The surface this nanobody covers is a patchwork of strands, loops and a short stretch of helix, where small polar side chains lie among aromatic and charged ones. It belongs to an HTH LytTR-type domain-containing protein from Erysipelotrichaceae.

Target sequence: MKIHIELIEDENDEEIIIKTKDITKEVKDIQKFIQNRLKGVKRLVLYKDEEELFVPVEQILFFETSTDGVYAHTKNDAYVVKLRLYELEKELPDSFMRVSKSTIINLSKIMSLQKNITSSSLVRFMNSVKEVYVSRMYYKELKLRLHERSYYE

Starting nanobody: DVQLVESGGGLVQPGGSLRLSCAYSGSTSNIESIDWYRQAPGKERELVAGILFGVYGDADSTNYADSVKGRFTISRDSAKNTVYLQMNSLKPEDTAVYYCNAEVVTASSPADYWGQGTQVTVSS

A model of the two together, with the target as the first chain:
Amino acid sequence: MKIHIELIEDENDEEIIIKTKDITKEVKDIQKFIQNRLKGVKRLVLYKDEEELFVPVEQILFFETSTDGVYAHTKNDAYVVKLRLYELEKELPDSFMRVSKSTIINLSKIMSLQKNITSSSLVRFMNSVKEVYVSRMYYKELKLRLHERSYYE
Amino acid sequence: DVQLVESGGGLVQPGGSLRLSCAYSGSTSNIESIDWYRQAPGKERELVAGILFGVYGDADSTNYADSVKGRFTISRDSAKNTVYLQMNSLKPEDTAVYYCNAEVVTASSPADYWGQGTQVTVSS
Repeated sequence: MKIHIELIEDENDEEIIIKTKDITKEVKDIQKFIQNRLKGVKRLVLYKDEEELFVPVEQILFFETSTDGVYAHTKNDAYVVKLRLYELEKELPDSFMRVSKSTIINLSKIMSLQKNITSSSLVRFMNSVKEVYVSRMYYKELKLRLHERSYYE
Repeated sequence: DVQLVESGGGLVQPGGSLRLSCAYSGSTSNIESIDWYRQAPGKERELVAGILFGVYGDADSTNYADSVKGRFTISRDSAKNTVYLQMNSLKPEDTAVYYCNAEVVTASSPADYWGQGTQVTVSS
């Protein structure tokens, strides 16, 4: 597969074209990688004690709603988000996934997923004691996406 | 808290149809899903069908056990706070007590709410 770069005058005409005979898994993987690099915010404005903080999204483990607002959780802290959960869902890169009405998690930060037979499943994060529950109806999709993002064999 | 009331059970012949209703009330804005389970005598309670409530104008999503796909349909009337289970082509093995469940999930605590159950009997 050859790479060609063409300079153009109007940035509104910028495009990426993948010329292929067949839509293989490799071609779909390349498409997805490009879409992820072109999509999503890199930093969020978060709030604590009247202070504005500009936090890279990769430091965020999960977002949750509570009785007094939406919070972004990092390894050791939680910050106020002045966006609703559905607004966050639209702006975040596809490494984030909603797992209940109240929670969006960062798939790249998950250490483990524990299935509960009688209730919601539990997610644990890398290098943190924080844990979140996942709705039963999201479990299958979550497990699939974690396997897709993982190298095995 | 969430309260659930099932109705619509009864006795029906093989090949017949029933529609179960699950009326939900209370703190309903936090409901993730309404699911139908069933428990036959001497068996474990098993999931039959679930409806995941859509958020922010998204459509609801449905899920079915393999044993009921094509025969059962789950649906929601949000104006009536009611979830329905339409059961067609009923078989004797569908005989069970049917329970409605509401799942409420927060990051720190899950909760399940159950109805009282309604009996479905399929026999000649």

Residues are numbered sequentially along each chain, not by an antibody scheme. All structures and binding effects here come from computation, and none has been measured.

At the start, the binder's CDR1 meets target Lys101, its CDR2 rests partly on target Met137 and Tyr138, and its CDR3 runs alongside target Tyr133. Several polar binder residues gather around target Arg136. Each trial makes substitutions in the binder and is compared with the baseline, the best design up to that point.

## Trial 1: p.Tyr56Met and p.Ser108Ile

Binder Tyr56, in CDR2, lies against target Tyr86, while Ser108, in CDR3, only grazes target Tyr133. With methionine and isoleucine in their places, the nanobody is predicted to bind worse.

The variant has no reliable pose from which to read new contacts. Giving up an aromatic pairing may be costly, as may putting a greasy, branched side chain at a polar loop position, but the effects cannot be separated.

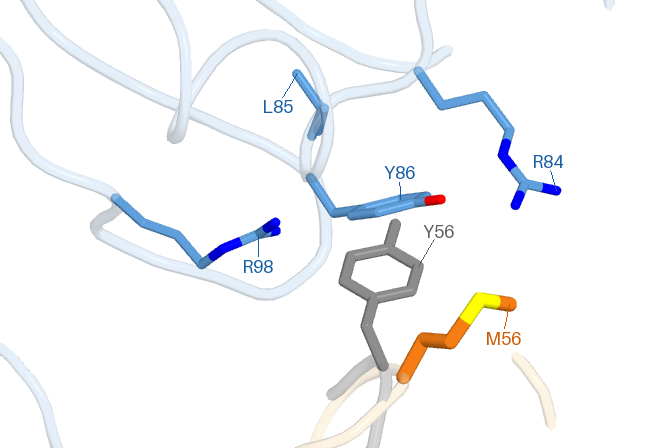
Close-up of p.Tyr56Met near target Arg84, Tyr86 and Arg98, with the old side chain in gray, the new one in orange and target residues in blue. Throughout, dashed lines are the polar contacts of just the one model drawn; the discussion ignores those that don't recur across predictions.

## Trial 2: p.Glu32Leu and p.Pro110Trp

Glu32, in the binder's CDR1, fits against target Ser100, Lys101 and Ser135 and hydrogen-bonds to the Lys101 backbone. Pro110, in CDR3, sits on target Ser120 and Tyr133. Replacing both brings a predicted loss.

The resulting binding mode is uncertain. Leucine cannot form a side-chain hydrogen bond, and tryptophan may be too bulky for the space proline occupies. Either could account for the result.

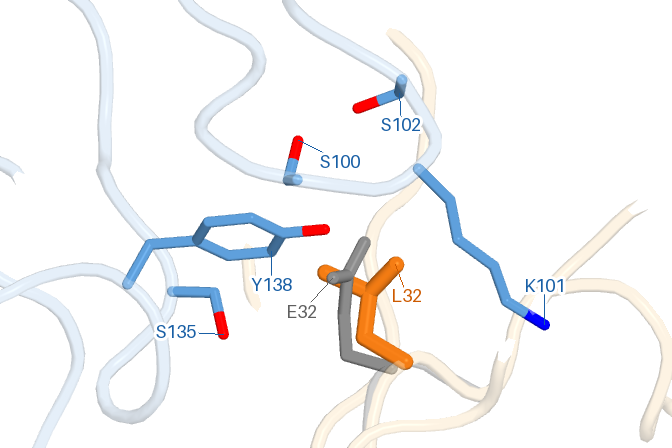
The p.Glu32Leu variant laid onto the baseline pose, near target Ser100, Lys101 and Ser135.

## Trial 3: p.Ile31Trp

Binder Ile31, in CDR1, hydrogen-bonds to target Lys101 through its backbone. Tryptophan here is predicted to be neutral.

The model does not settle on a dependable pose. Still, a contact made by the main chain need not depend on the side chain, which may explain why the extra bulk matters so little.

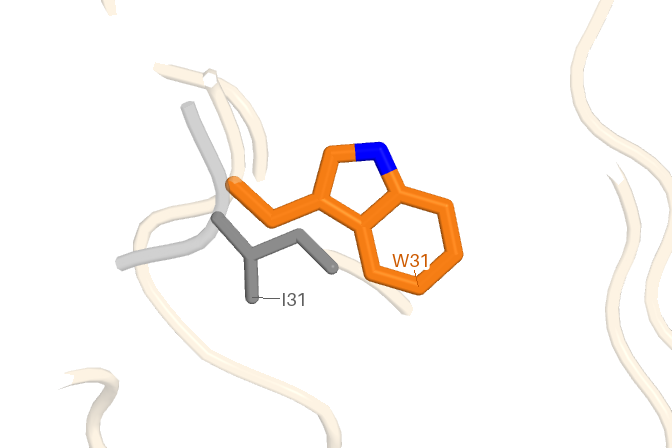
Close-up of p.Ile31Trp, with no target residue near enough to be drawn.

## Trial 4: p.Asp112Asn

Asp112, late in the binder's CDR3, forms a salt bridge with target Arg136. Exchanging the acid for its amide is predicted to diminish binding.

No trustworthy pose emerges, so the explanation rests on chemistry. Asparagine has nearly the shape of aspartate without the charge, and it probably surrenders the salt bridge while offering no new surface in return.

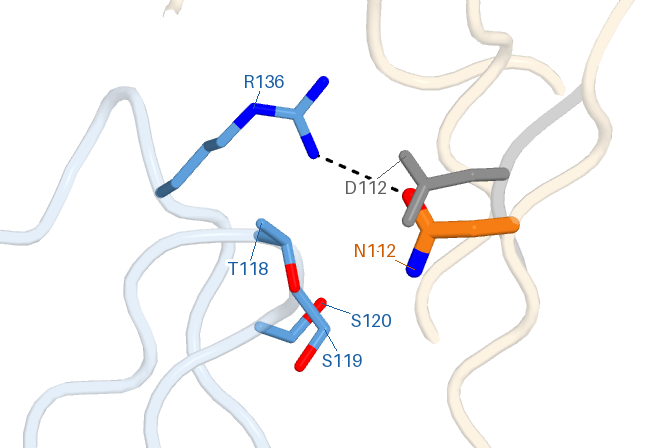
Close-up of p.Asp112Asn beside target Thr118, Ser119, Ser120 and Arg136.

## Trial 5: p.Ser109Pro and p.Asp112Asn

The same change to binder Asp112, the partner of target Arg136, now comes with proline at Ser109, a CDR3 residue that brushes target Tyr133. The pair is predicted to be deleterious.

The variant cannot be placed with confidence. Since p.Asp112Asn alone already gives a predicted loss, this says little about proline, except that it does not rescue the design.

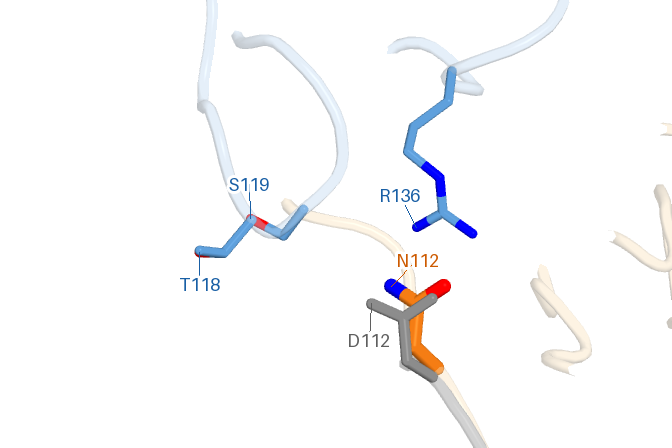
The variant carrying p.Asp112Asn laid onto the baseline pose, near target Thr118, Ser119 and Arg136.

## Trial 6: p.Ser109Met and p.Asp112Asn

Here binder Ser109, at the edge of target Tyr133, becomes methionine, and asparagine again replaces the aspartate paired with target Arg136. This combination is predicted to destabilize the complex.

Its geometry is also unresolved. The shared p.Asp112Asn is the simplest explanation, and whatever methionine might add is not enough to offset it.

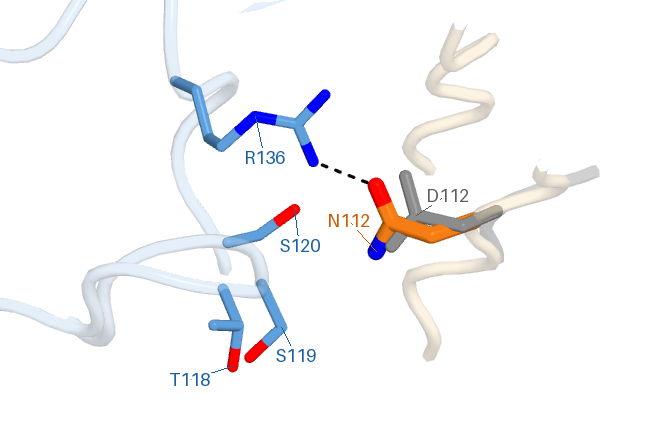
Close-up of p.Asp112Asn in this double variant, with target Thr118, Ser119, Ser120 and Arg136.

## Trial 7: p.Phe53Trp and p.Val55Gly

Both positions are in the binder's CDR2. Phe53 has no lasting contact with the target, whereas Val55 leans on target Lys101. The double variant is predicted to bind worse.

No pose is firm enough to interpret. Glycine removes the side chain that meets the lysine and may loosen the loop, although the larger ring at position 53 could also contribute.

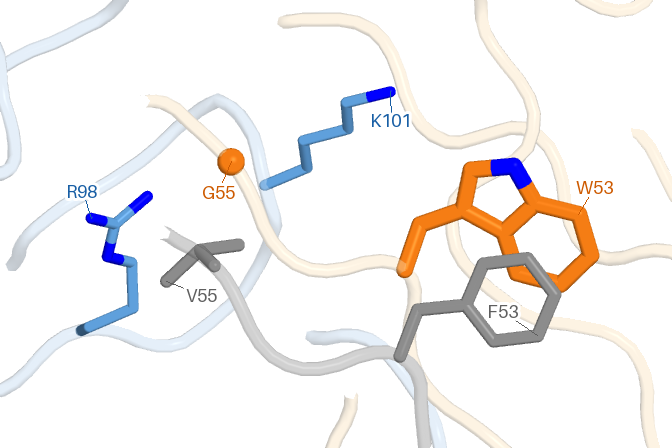
Close-up of p.Val55Gly and p.Phe53Trp near target Arg98 and Lys101.

## Trial 8: p.Thr106Val

Binder Thr106, in CDR3, lightly touches target Ser102, Thr103 and Tyr133. A predicted loss follows its replacement by valine.

The new contacts are unknown because the pose is doubtful. Valine keeps threonine's shape but trades a hydroxyl for a methyl group, which suggests that polarity helps here, near the target's own hydroxyls or in shaping the loop.

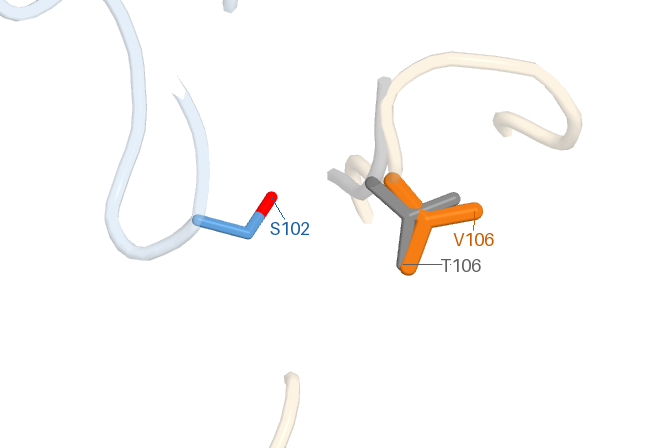
Close-up of p.Thr106Val next to target Ser102.

## Trial 9: p.Pro110Ser

Binder Pro110 rests on target Ser120 and Tyr133. Serine in its place is predicted to boost binding, and this variant becomes the baseline.

Ser110 keeps the contact with Tyr133, and the backbone of nearby binder Ala107 gains a hydrogen bond to target Thr103. Removing the proline ring may let CDR3 settle more closely along the target, with a small, polar side chain suiting the serine-rich loop beside it.

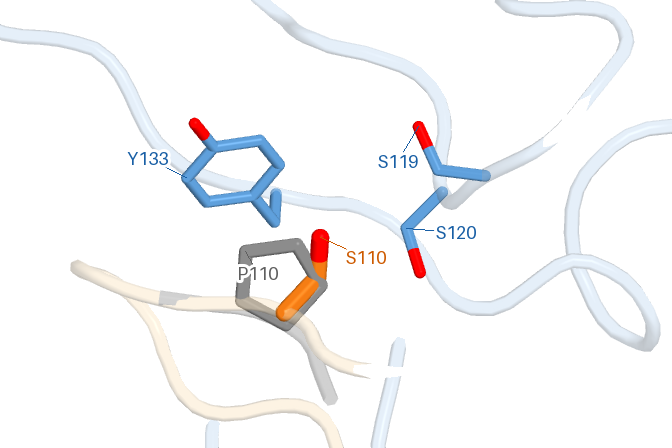
Close-up of p.Pro110Ser with target Ser119, Ser120 and Tyr133.

## Trial 10: p.Asp35Glu and p.Phe53Ile

Asp35, in the binder's CDR1, makes a salt bridge with target Arg136. In the current baseline, binder Phe53 just reaches target Lys101. Together the substitutions give a predicted gain, and both are carried forward.

Glu35 retains the salt bridge, and Ile53 remains at the fringe of Lys101. The longer acid might meet the arginine at a better angle, but the contacts are essentially unchanged and do not show which substitution helps.

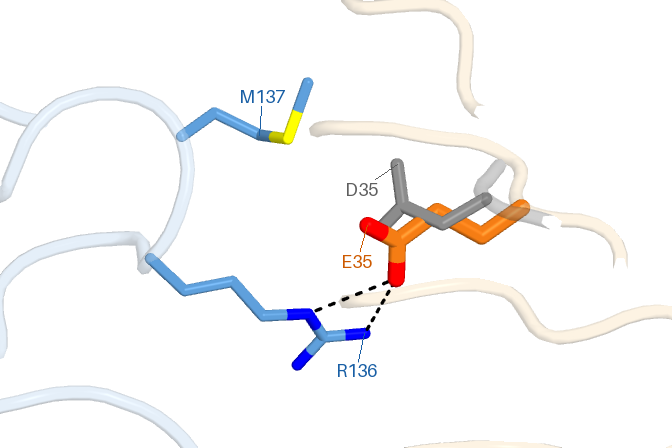
Close-up of p.Asp35Glu beside target Arg136 and Met137.

## Trial 11: p.Ser109Ile

Binder Ser109 makes only glancing contact with target Tyr133. Isoleucine is predicted to leave binding about the same, so serine stays.

Ile109 touches the tyrosine just as lightly. The added hydrophobic surface apparently finds little to bury itself against.

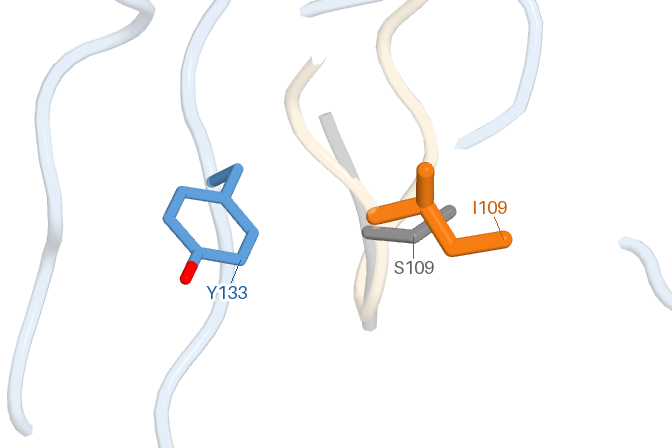
Close-up of p.Ser109Ile near target Tyr133.

## Trial 12: p.Ile53His

Binder Ile53 lies at the margin of target Lys101. Histidine brings no appreciable predicted change and is not kept.

His53 has no persistent target contact, while binder Asn63 comes to rest on target Met137. These peripheral shifts may cancel out, or may simply be too minor to matter.

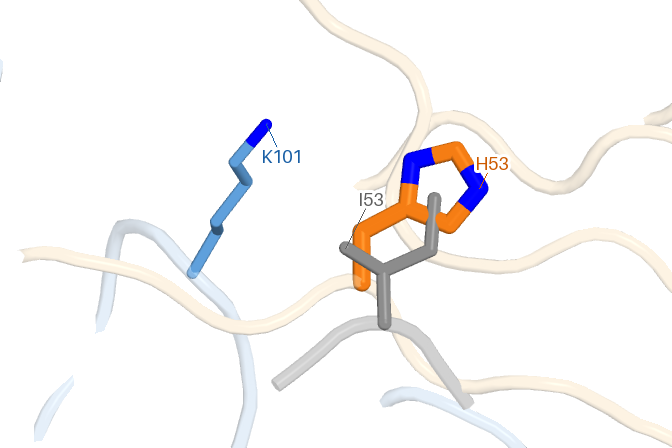
Close-up of p.Ile53His near target Lys101.

## Trial 13: p.Ile34Val

Ile34, in the binder's CDR1, does not steadily touch the target. Shortening it to valine is predicted to be neutral, and the baseline stands.

Val34 stays out of the interface too. A conservative change at a position that probably faces the nanobody's core would be expected to have little effect.

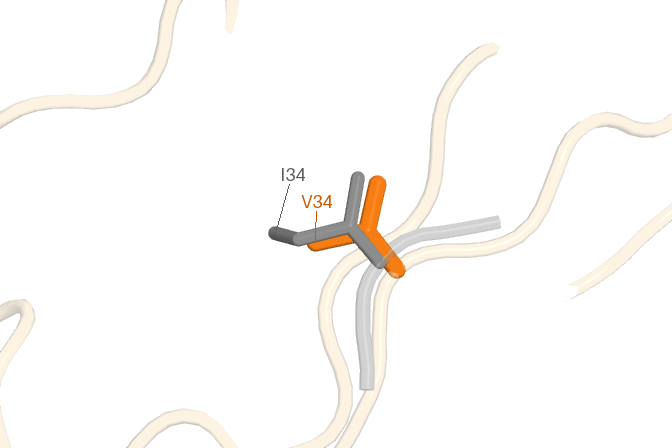
Close-up of p.Ile34Val, where no target residue lies close enough to be shown.

## Trial 14: p.Ala59His and p.Ser108Arg

Binder Ala59, in CDR2, makes no regular target contact, and Ser108 skims target Tyr133. The two substitutions are predicted to stabilize the complex, and both join the baseline.

Arg108 forms a salt bridge with target Glu64, while His59 remains uninvolved. Elsewhere, binder Asn63 meets target Met137, and binder Val105 loses its contact with target Ser100. A long, positive side chain reaching an acid is the likeliest source of the gain, though neither substitution is tested alone.

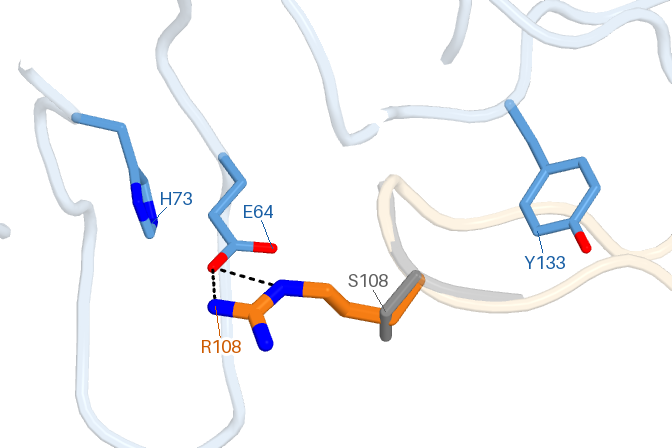
Close-up of p.Ser108Arg with target Glu64, His73 and Tyr133.

## Trial 15: p.Ile34Val and p.Leu52Pro

Valine again replaces the noncontacting binder Ile34, this time with proline at Leu52, a CDR2 residue that covers target Met137 and Tyr138. Binding is predicted to be roughly unchanged, and neither substitution is retained.

Pro52 holds on to Met137 but no longer reaches Tyr138, and Val34 still has no steady partner. Binder Val105 regains target Ser100, while binder Asn63 leaves Met137. A compact nonpolar residue may be enough at position 52 as long as it meets the methionine.

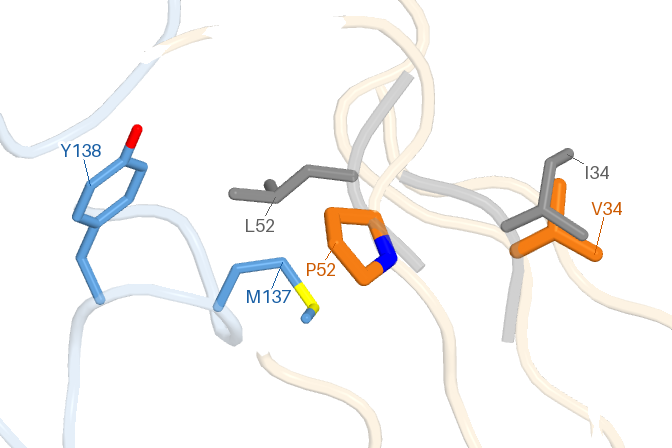
Close-up of p.Leu52Pro and p.Ile34Val, with target Met137 and Tyr138.

## Trial 16: p.Ile31Tyr and p.Tyr56Glu

Binder Ile31 makes its backbone hydrogen bond to target Lys101, and in this baseline binder Tyr56 lies against target Arg98. With both replaced, the nanobody is predicted to bind worse, so the baseline is unchanged.

Tyr31 preserves the backbone bond, and Glu56 forms a salt bridge with target Arg84. Because position 31 tolerates tryptophan in trial 3, and trial 1 also removes Tyr56 with a predicted loss, suspicion falls on losing that ring, though it is never replaced alone. An exposed salt bridge may be poor compensation for aromatic packing.

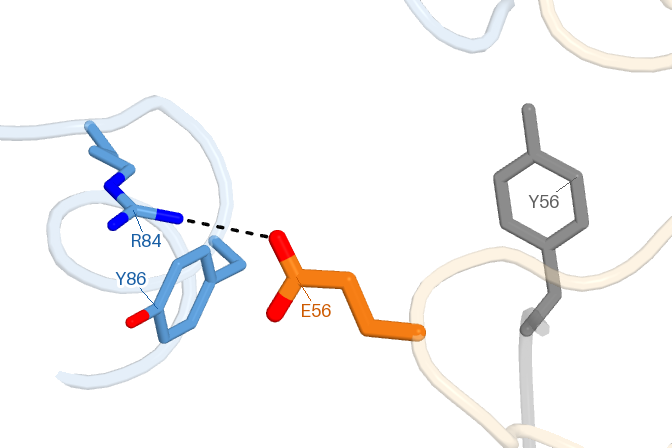
The baseline binder laid onto the new pose to show p.Tyr56Glu, near target Arg84 and Tyr86.

## Trial 17: p.Asp112Tyr

Binder Asp112 still pairs with target Arg136 through a salt bridge. Tyrosine is predicted to be beneficial, and it enters the baseline.

Tyr112 spreads across target Thr118, Ser119, Ser120 and Arg136 and hydrogen-bonds to the Ser119 backbone. Binder Ser33 gains hydrogen bonds to Arg136 and binder Glu35 now packs against it, while binder Asn63 loses touch with target Met137.

Asparagine and tyrosine both remove the charge, but tyrosine seems to repay it with a broad ring and a hydroxyl that reaches the target loop. The arginine still has acidic partners in binder Glu35 and Glu103.

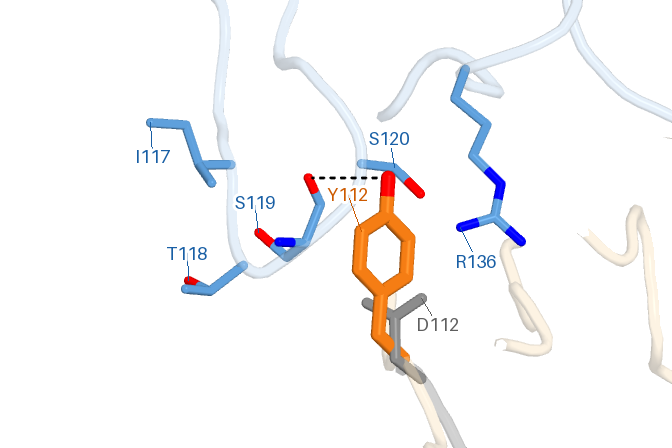
Close-up of p.Asp112Tyr against target Thr118, Ser119, Ser120 and Arg136.

## Trial 18: p.Ser109Gly

Binder Ser109 continues to graze target Tyr133. Glycine here produces a large predicted loss and is not adopted.

Gly109 keeps the faint contact, and the differences appear in CDR2. Binder Ile53 loses a backbone hydrogen bond that it makes to target Lys101 in this baseline. Binder Val55 moves against Lys101, and binder Tyr56 against target Tyr86 and Arg98. These shifts do not readily explain so large an effect. Since isoleucine is tolerated here, glycine's flexibility may be the problem, unsettling CDR3.

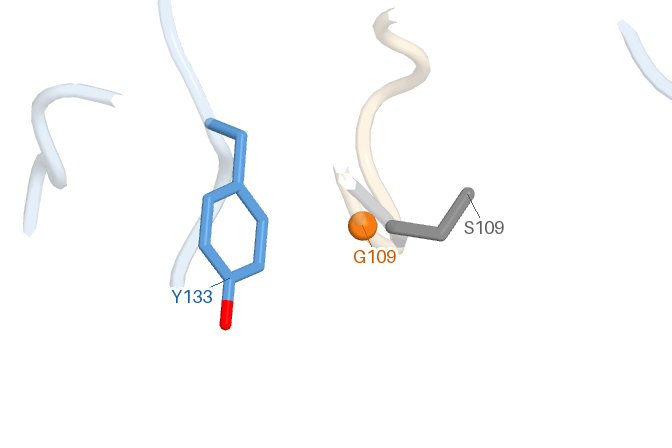
Close-up of p.Ser109Gly near target Tyr133.

## The resulting design

The best design overall comes from trial 17 and carries p.Asp35Glu, p.Phe53Ile, p.Ala59His, p.Ser108Arg, p.Pro110Ser and p.Asp112Tyr. It is predicted to bind far better than the starting nanobody, and its interface is modelled with confidence.

Final sequence: DVQLVESGGGLVQPGGSLRLSCAYSGSTSNIESIEWYRQAPGKERELVAGILIGVYGDHDSTNYADSVKGRFTISRDSAKNTVYLQMNSLKPEDTAVYYCNAEVVTARSSAYYWGQGTQVTVSS

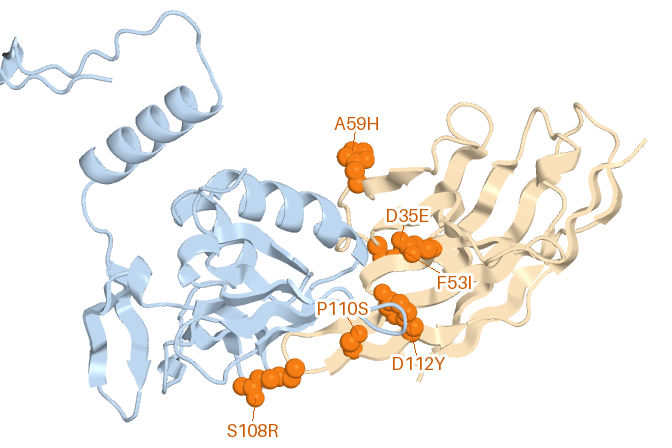
The whole final complex, with the target in pale blue, the binder in pale orange and the side chains that differ from the start as orange spheres.

## What this target wants from a binder

The predictions favor surrounding target Arg136 with complementary chemistry: acids at binder positions 35 and 103, hydrogen bonds from binder Ser33 and Asn101, and tyrosine at 112, which also covers the target loop from Thr118 to Ser120.

Along CDR3, they favor the compact Val105 against target Tyr133 and Ser135, and Ala107, whose backbone bonds to target Tyr133 and Thr103. Serine is preferred to proline at 110 and hydrogen-bonds to target Ser120 in the final model. Arginine at 108 complements target Glu64, although its benefit is seen only together with His59.

Target Lys101 is held by binder Glu32 and by the backbones of binder residues 31 and 53, where there is some freedom in the choice of side chain. Target Met137 suits a nonpolar partner at binder position 52.

The models argue most strongly against glycine at binder position 109, and also against valine at 106 and asparagine at 112. Paired substitutions suggest, less firmly, keeping Glu32, Val55 and Tyr56 and avoiding tryptophan at 110. Throughout, they favor judging a substitution by the whole fit, since a design can gain a salt bridge and be predicted to bind worse, or give one up and be predicted to bind better.